# Designing a minibinder against FeaR

The target is FeaR, a DNA-binding transcriptional activator from Acidipropionibacterium jensenii. The sequence used here may represent just one domain.

Target sequence: MDLDDSSSLSIYYLERLLQEMVIGILVDHARSRVLPQSPSAFAAAQAVIGSQCSDPSLRPSVVAEQVGLSLRQIQRSFSAHGTTIEREIRRERVEQAIALLRSPDYAALSVTEIARYVGFSNGSGLARAMSALGNPSPRQVRTLSTSNDTKNVTSHPRVVT

The site is mostly helical and rich in arginine, including Arg72, Arg76, Arg87, Arg90 and Arg128. It also presents Phe78, Ser79 and Glu86, along with loops carrying Gly82, Thr83, Thr84 and Ser121. The binder is a helical miniprotein of 81 residues.

Starting binder: MSDWEREVEEIADQYESDLKQFKRAKRRGEDLRPDRQYWELAYDYLDDSLSEAIANGDDPEDIEALRRGRENARRVIDLLR

A model of the two together, with the target as the first chain:
Amino acid sequence: MDLDDSSSLSIYYLERLLQEMVIGILVDHARSRVLPQSPSAFAAAQAVIGSQCSDPSLRPSVVAEQVGLSLRQIQRSFSAHGTTIEREIRRERVEQAIALLRSPDYAALSVTEIARYVGFSNGSGLARAMSALGNPSPRQVRTLSTSNDTKNVTSHPRVVT
Amino acid sequence: MSDWEREVEEIADQYESDLKQFKRAKRRGEDLRPDRQYWELAYDYLDDSLSEAIANGDDPEDIEALRRGRENARRVIDLLR
């Protein structure tokens, strides 16, 4: 029986592709087990928060899992930096929201849409988080982003001394 | 259902799990001062959030959820004493 060799060749390439994918997954898994090893578990957790805060389901246990530490270990690292995981998630969401509020590319989005985009459930949640961190309201941030150098009377800050 | 009610309920579940864990750790004689420090910071965070919610006239349900969350943090602090 003379079968089509291109069928065997296709199976060969599929097997090679799957093998390459498996090797890639194993290498990636091994890299993820190598903790940044400190200088700081705090820094690793902040990186997770920065990349995932827009997911409204992000919470302290998920941050700990992503870093490969127990929740208690992460909590202890955060206390050494004088903060909590929840506070840092809120801070990151607010920072990202402020960037979007200032961006002309997002000017068509409502405050509520921006809030949801960065991981808040609604605009009032965003406004509260901004206030708690000492920021102007979302509407004010949009307005201030267009204010400007119209007060250039002090534009001589290069005052000769 | 408000966003605050949902978030505080999720936080309350986390606090309840931590209470069980810390009762076991205390029986083992572990040093719990860093854990207590974390929950003191969590209390301050919730207390600040509550003050802002009251000042902004947030829904009574949100204010009550924050009060309950703050009380849960206090209970953990007391357990870790």

All structures and outcomes here are computed rather than measured, with the effect of each change inferred from a prediction of the interface. Each variant is built on the best design so far and compared with it. Changed residues always belong to the binder.

## 1. Positions 14 and 32

When glutamine 14 to lysine and leucine 32 to valine are modeled together, the complex is greatly destabilized. No reliable binding arrangement emerges, so we can reason only from the old contacts.

Gln14 rests against the target's Leu71, while Leu32 grazes the target's Arg72 and Arg76. Lysine brings positive charge toward an already positive surface, and valine shortens the loop side chain. Either could be responsible, and neither is kept.

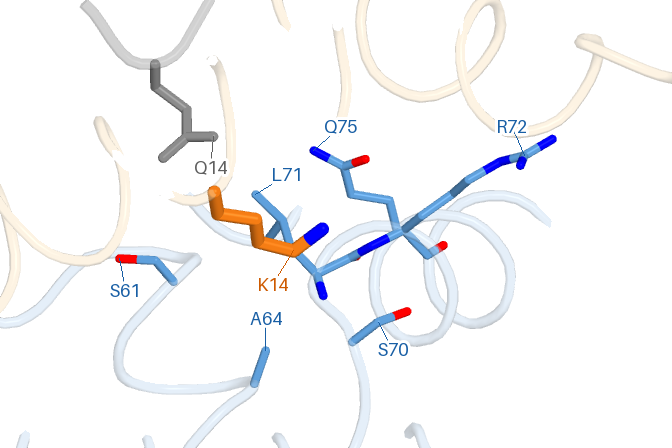
Glutamine 14 to lysine is laid onto the earlier pose near the target's Leu71, Arg72 and Gln75, with the old side chain gray, the new one orange and target residues blue. The close-ups each come from a single predicted structure, whose polar contacts are dashed; only those that persist from model to model count as bonds in the text.

## 2. Positions 3 and 38

Following aspartate 3 to threonine and tyrosine 38 to leucine, the target is expected to be bound far worse than by the best design so far. The binder finds no convincing placement, and both changes are dropped.

Asp3 hydrogen bonds to the target's Ser121. Tyr38 nestles among the target's Gln75, Phe78, Ser79 and Thr84, and hydrogen bonds to Glu86 and the backbone of Ile85. Leucine has neither the broad ring nor the hydroxyl, making it the likelier cause, though it is not tested alone.

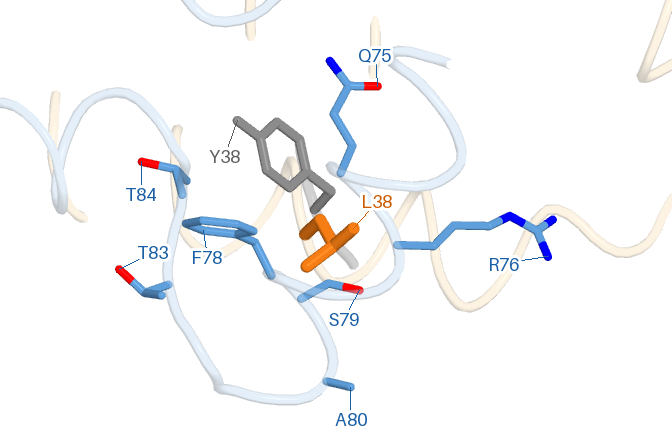
Tyrosine 38 to leucine is overlaid on the earlier pose beside the target's Gln75, Phe78, Ser79 and Thr84.

## 3. Positions 41 and 42

The binder bearing leucine 41 to isoleucine and alanine 42 to proline is predicted to stick far worse than the best design so far. Its position on the target becomes uncertain, and it is set aside.

Leu41 covers the target's Ser79, Gly82 and Thr83, and Ala42 brushes Thr84. Isoleucine branches closer to the backbone and may fit this patch poorly. Proline lacks the amide hydrogen used in helical hydrogen bonding, so it may also distort the second helix.

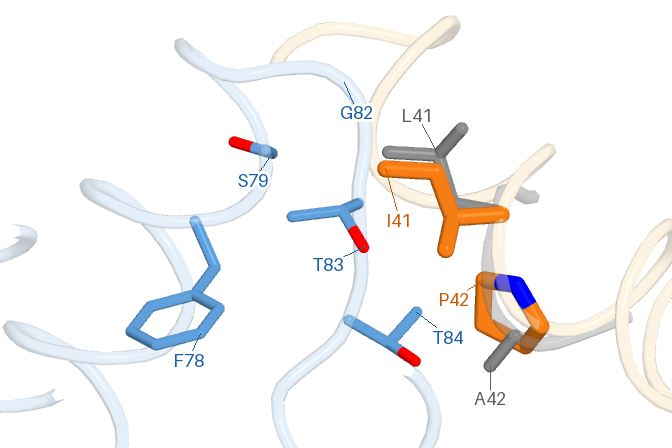
Leucine 41 to isoleucine and alanine 42 to proline are superimposed on the earlier pose by the target's Ser79, Gly82, Thr83 and Thr84.

## 4. Positions 34 and 35

Proline 34 to tyrosine with aspartate 35 to threonine is predicted to reduce affinity sharply. The model gives no dependable complex, so the original residues stay.

Pro34 leans on the target's Arg76, and Asp35 forms salt bridges with Arg72 and Arg76. Neutral threonine cannot replace that charge pairing, and tyrosine is much bulkier than proline. Both are plausible costs.

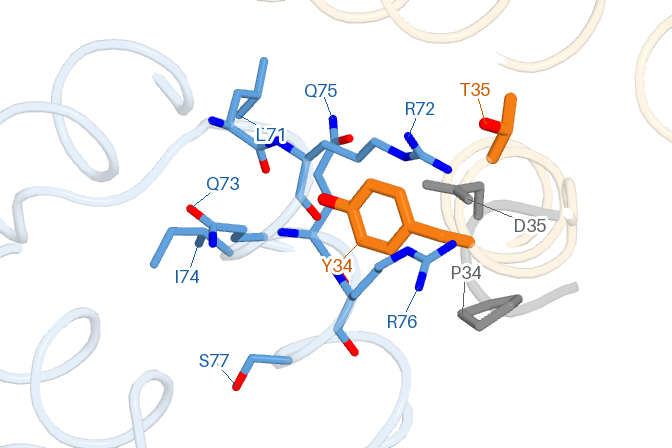
Proline 34 to tyrosine and aspartate 35 to threonine are placed on the earlier pose near the target's Arg72 and Arg76.

## 5. Positions 6 and 30

Modeling arginine 6 to histidine with glutamate 30 to asparagine strongly destabilizes the complex. The binder has no well-defined placement, and the pair is discarded.

Arg6 only skims the target's Ser121, whereas Glu30 forms a salt bridge with the target's Arg72. Asparagine is shorter and uncharged, so the lost bridge is the more obvious suspect.

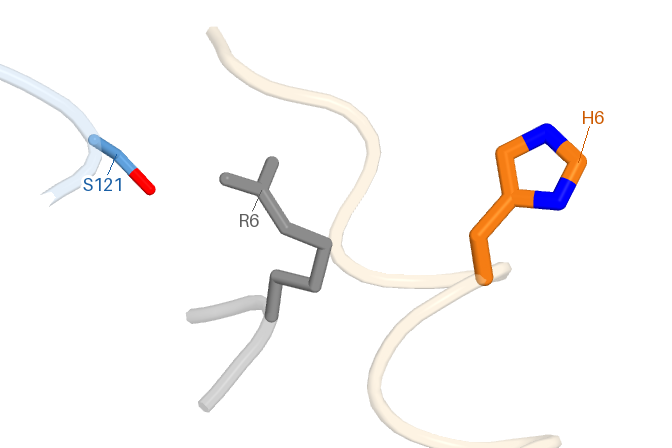
Arginine 6 to histidine is laid onto the earlier pose next to the target's Ser121.

## 6. Positions 14 and 45

After glutamine 14 to valine and tyrosine 45 to arginine, predicted binding is far weaker than for the best design so far. No trustworthy arrangement appears, and neither change survives.

Tyr45 lies against the target's Glu86, Arg87 and Arg90, hydrogen bonding to Arg90. An arginine here might pair with Glu86, but it would probably be repelled by the neighboring arginines. Valine may also be too short to maintain Gln14's contact with the target's Leu71.

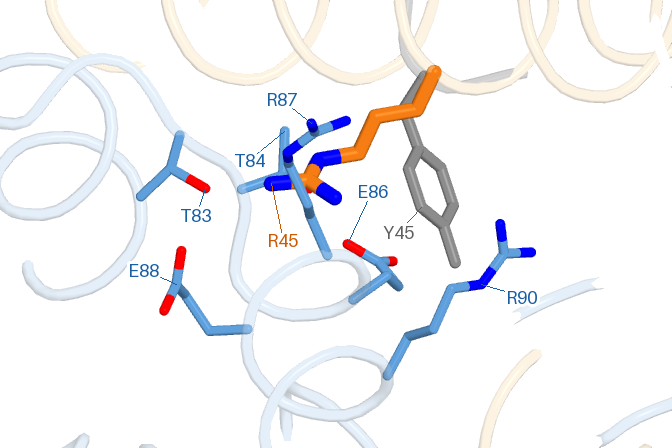
Tyrosine 45 to arginine is overlaid on the earlier pose among the target's Glu86, Arg87 and Arg90.

## 7. Positions 7 and 34

A binder carrying glutamate 7 to aspartate and proline 34 to leucine is expected to hold the target far less well. It cannot be placed reliably and is not kept.

Glu7 has no consistent target contact at this stage, and Pro34 meets the target's Arg76. Proline's compact, rigid ring may suit the start of the second helix, which would also fit variant 4. The contacts alone do not explain so large a loss.

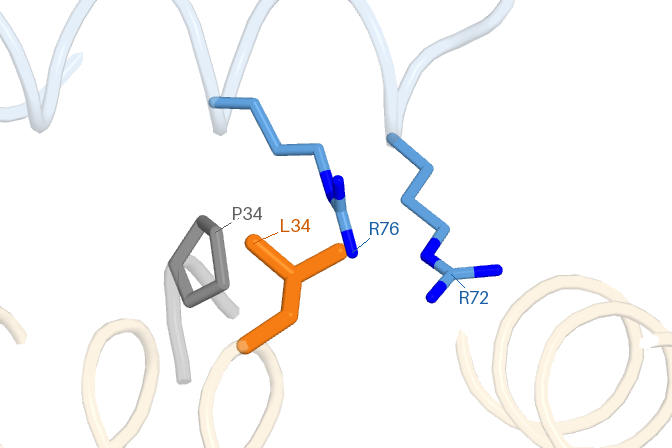
Proline 34 to leucine is superimposed on the earlier pose near the target's Arg72 and Arg76.

## 8. Positions 30 and 48

Glutamate 30 to arginine with aspartate 48 to glutamate is predicted to lower affinity greatly. The binding arrangement is unresolved, and the starting design remains the best so far.

Asp48 has only a glancing contact with the target's Arg87, and glutamate preserves its charge. At position 30, however, the salt bridge partner of the target's Arg72 becomes a like charge. Together with variant 5, this suggests that an acid belongs there.

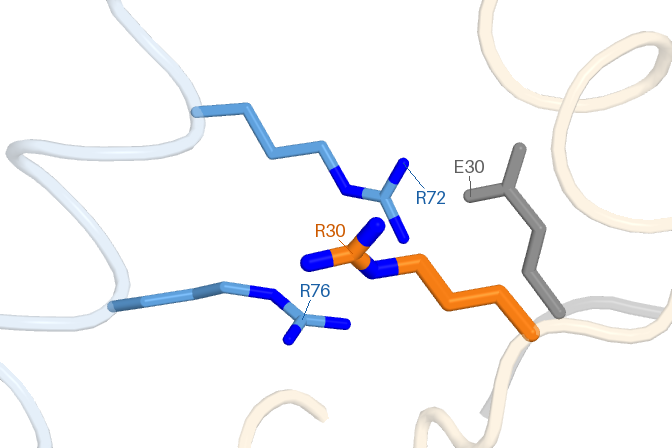
Glutamate 30 to arginine is placed on the earlier pose beside the target's Arg72 and Arg76.

## 9. Positions 28 and 49

When arginine 28 to asparagine and serine 49 to aspartate are modeled, the complex is stabilized. This becomes the best design so far, and both changes carry forward.

Arg28 sat close to the target's Arg72, positive against positive, while Asn28 makes no lasting contact. Asp49 replaces serine's hydrogen bond to the target's Arg90 with a salt bridge. The binder's Glu7 also gains a bridge to Arg90, though it now presses against the like-charged Glu86, and Tyr45 stops packing against Glu86 and Arg90. Better charge matching probably explains the gain, but the two changes cannot be credited separately.

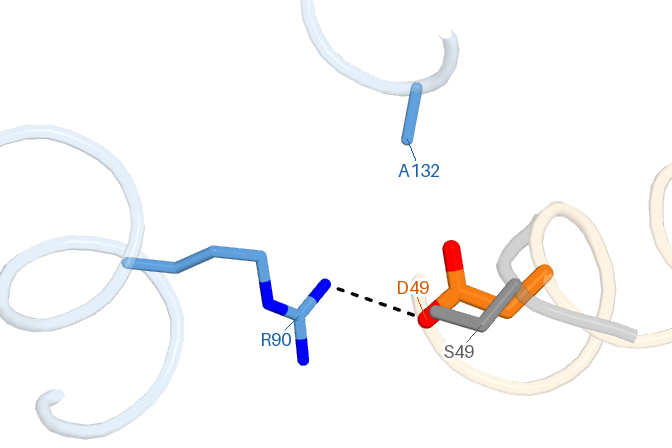
Serine 49 to aspartate is shown with the target's Arg90 and Ala132.

## 10. Positions 21 and 41

Following glutamine 21 to histidine and leucine 41 to tyrosine, the target is expected to be bound far worse than by the new best design. No credible complex forms in the model, and both changes are dropped.

Gln21 makes only slight contact with the target's Arg72. Leu41 sits against the target's Ser79, Gly82 and Thr83, where a large, rigid ring may not fit.

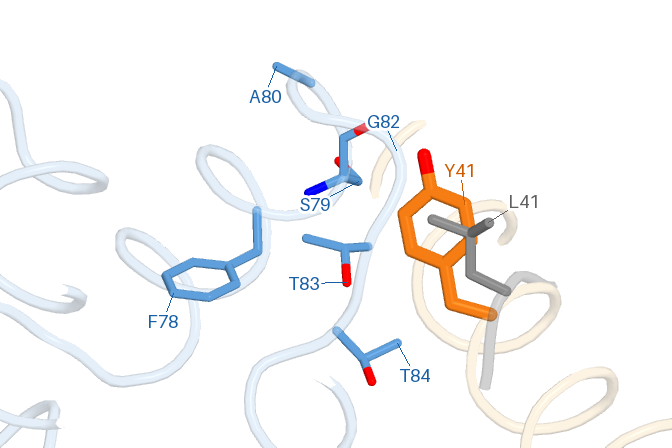
Leucine 41 to tyrosine is laid onto the earlier pose by the target's Ser79, Gly82 and Thr83.

## 11. Positions 6 and 35

With arginine 6 to glutamate and aspartate 35 to tyrosine, the binder is predicted to stick far worse than the best design so far. It loses any clear placement and is discarded.

Arg6 lightly brushes the target's Pro56 and Ser121. Tyrosine at 35 removes the acid that bridges the target's Arg72 and Arg76, the likelier problem given variant 4. Adding negative charge elsewhere does not appear to compensate.

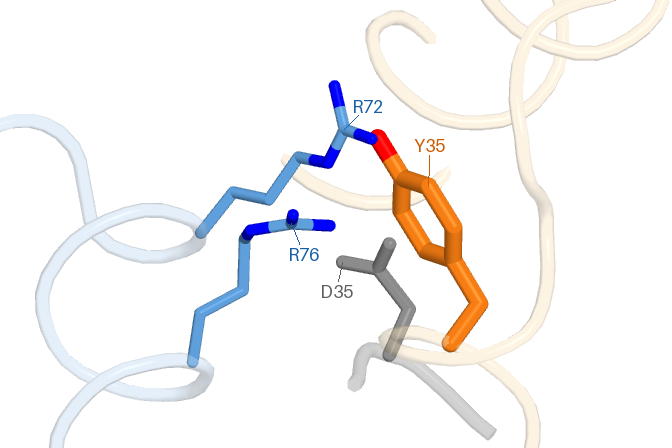
Aspartate 35 to tyrosine is overlaid on the earlier pose near the target's Arg72 and Arg76.

## 12. Positions 21 and 41

Glutamine 21 to lysine with leucine 41 to asparagine is predicted to cut affinity severely. The model cannot settle on a complex, and neither change is retained.

Lysine puts positive charge near the target's Arg72. Asparagine is close to leucine in size but polar, so it gives up the hydrophobic surface covering the target's Ser79, Gly82 and Thr83. Both could contribute.

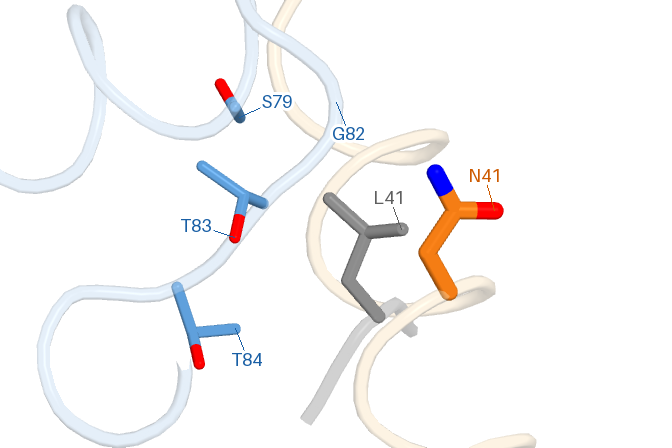
Leucine 41 to asparagine is superimposed on the earlier pose beside the target's Ser79, Gly82 and Thr83.

## 13. Positions 42 and 52

Modeled together, alanine 42 to proline and glutamate 52 to arginine greatly destabilize the complex. The binder's placement is unreliable, and the pair is set aside.

As in variant 3, proline may disturb the helix beside the target's Thr84. Glu52 hydrogen bonds to and rests on the target's Ser131, and arginine would bring positive charge near the target's Arg128.

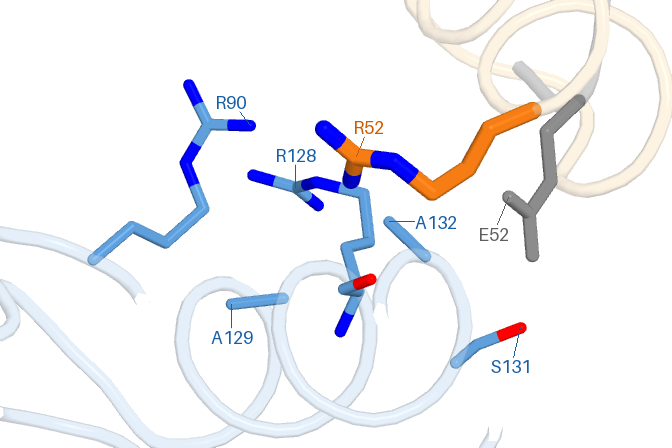
Glutamate 52 to arginine is placed on the earlier pose near the target's Arg90, Arg128 and Ser131.

## 14. Positions 6 and 52

After arginine 6 to isoleucine and glutamate 52 to valine, the target is expected to be bound about as well as by the best design so far, which stays in place.

Ile6 remains peripheral, grazing the target's Pro56 and Arg59. Val52 loses the hydrogen bond to the target's Ser131 and only brushes it, while the binder's Asp58 gains packing against the target's Arg128. Neither Arg6 nor the Ser131 hydrogen bond seems essential.

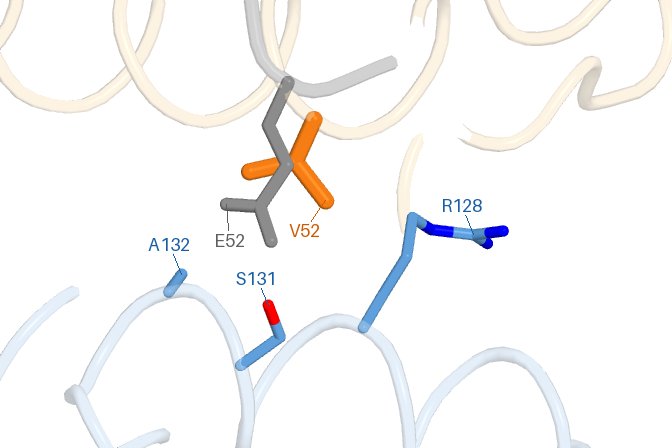
Glutamate 52 to valine is shown with the target's Arg128, Ser131 and Ala132.

## 15. Positions 21 and 39

The binder bearing glutamine 21 to glutamate and tryptophan 39 to lysine is predicted to stick about as well as the best design so far. The changes are not carried forward.

Glu21 packs more closely against the target's Arg72 than glutamine did, but forms no salt bridge. Lys39, like tryptophan, just skims the target's Gln75, and the binder's Gln14 loses a hydrogen bond to that residue. Small gains and losses may cancel here.

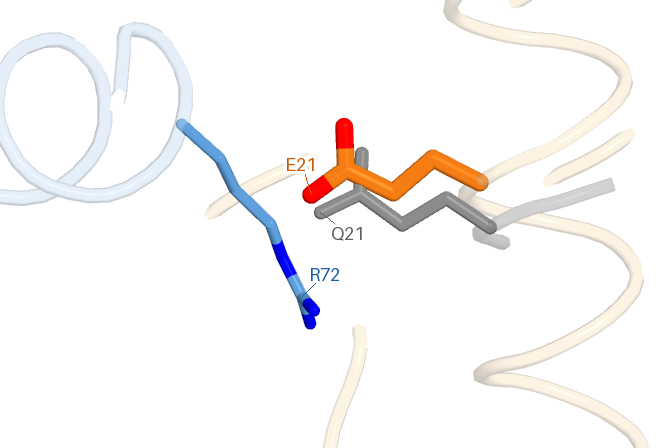
Glutamine 21 to glutamate is shown beside the target's Arg72.

## 16. Positions 41 and 45

Leucine 41 to methionine with tyrosine 45 to tryptophan is predicted to reduce affinity, though the binder keeps a defined placement. Both changes are dropped.

Met41 preserves leucine's contacts with the target's Ser79, Gly82 and Thr83, perhaps because it is flexible and nonpolar. Tyr45 lay against the target's Thr84 and Arg87, but Trp45 retains only Arg87. Elsewhere, the binder's Gln21 gains packing on the target's Arg72, and Glu52 loses packing on Ser131. The larger ring may fit less well, although methionine could share the cost.

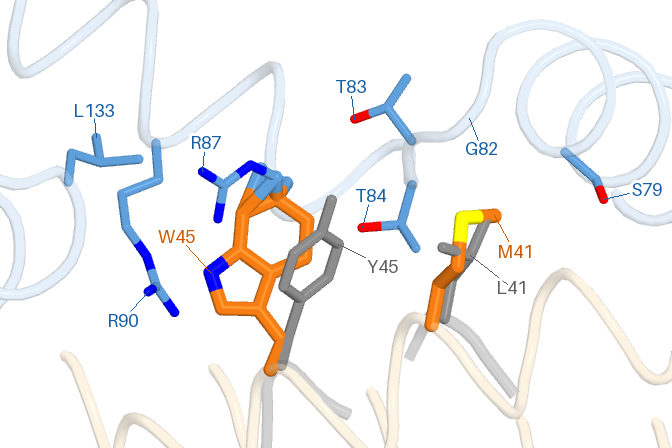
Leucine 41 to methionine and tyrosine 45 to tryptophan are shown with the target's Ser79, Gly82, Thr83, Thr84 and Arg87.

## 17. Positions 5 and 37

When glutamate 5 to glycine and glutamine 37 to proline are modeled, the complex is stabilized relative to the best design so far. Both changes are kept.

Position 5 has no consistent target contact before or after, and position 37 only grazes the target's Ser79 in either form. The differences appear along the binder's first helix. Trp4 moves from the target's Arg90 to Gly125, Glu7 takes over hydrogen bonding to Ser121 from Asp3, and Tyr15 gains a hydrogen bond to the target's Glu86.

Glycine and proline both alter backbone preferences, so they may act by reseating the helices. Their own contacts do not explain the gain.

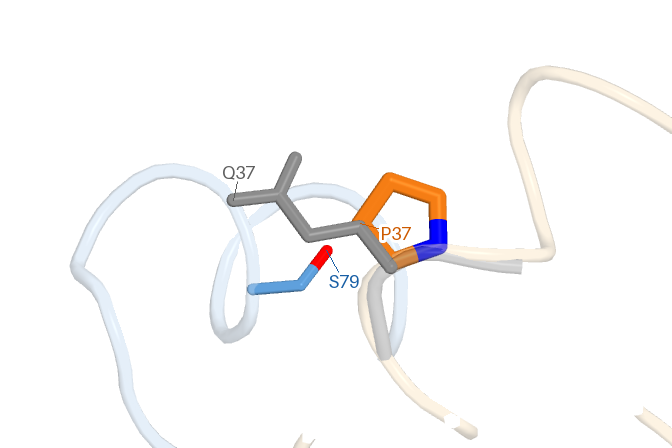
Glutamine 37 to proline is shown next to the target's Ser79.

## What this target wants from a binder

The best design overall is variant 17, which carries glutamate 5 to glycine, arginine 28 to asparagine, glutamine 37 to proline and serine 49 to aspartate. Its interface is modeled with confidence, and it is predicted to bind far better than the starting design.

Final binder: MSDWGREVEEIADQYESDLKQFKRAKRNGEDLRPDRPYWELAYDYLDDDLSEAIANGDDPEDIEALRRGRENARRVIDLLR

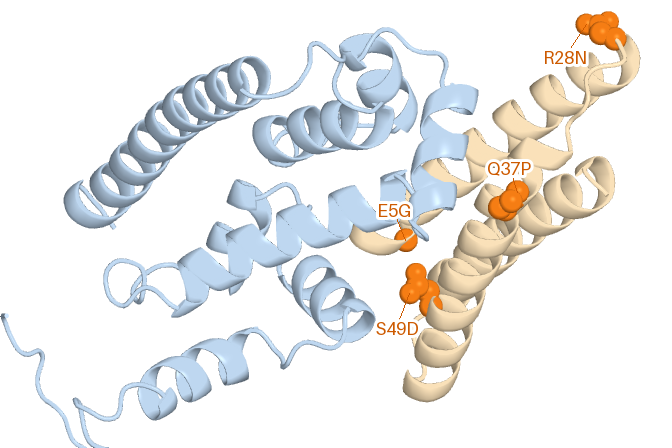
The whole final complex is shown with the target pale blue, the binder pale orange and the side chains that differ from the start as orange spheres.

The predictions favor acids placed opposite the target's arginines: Glu30 facing Arg72, Asp35 facing Arg72 and Arg76, and Asp49 facing Arg90. The final model also pairs Glu10 with the target's Arg59 and Asp58 with Arg128, though neither binder position is varied.

At the center, they favor Tyr38, whose ring packs beside the target's Phe78 and whose hydroxyl can bond to Glu86 and the Ile85 backbone. They also favor nonpolar Leu41 over the target's Ser79, Gly82 and Thr83, Tyr45 against Thr84 and Arg87, and compact Pro34 against Arg76. The first helix adds Trp4 on the target's Gly125 and Arg128, Glu7 on Ser121, Tyr15 on Glu86 and Phe22 on Arg72. Binder positions 6, 21, 39 and 52 accept at least some substitution.

Because every change is tested in a pair, these preferences remain inferences. The predictions argue against positive charge facing the target's arginines, removing the acids at 30 and 35, reshaping the side chains at 34, 38, 41 and 45, and placing proline at 42, even though proline is accepted at 37.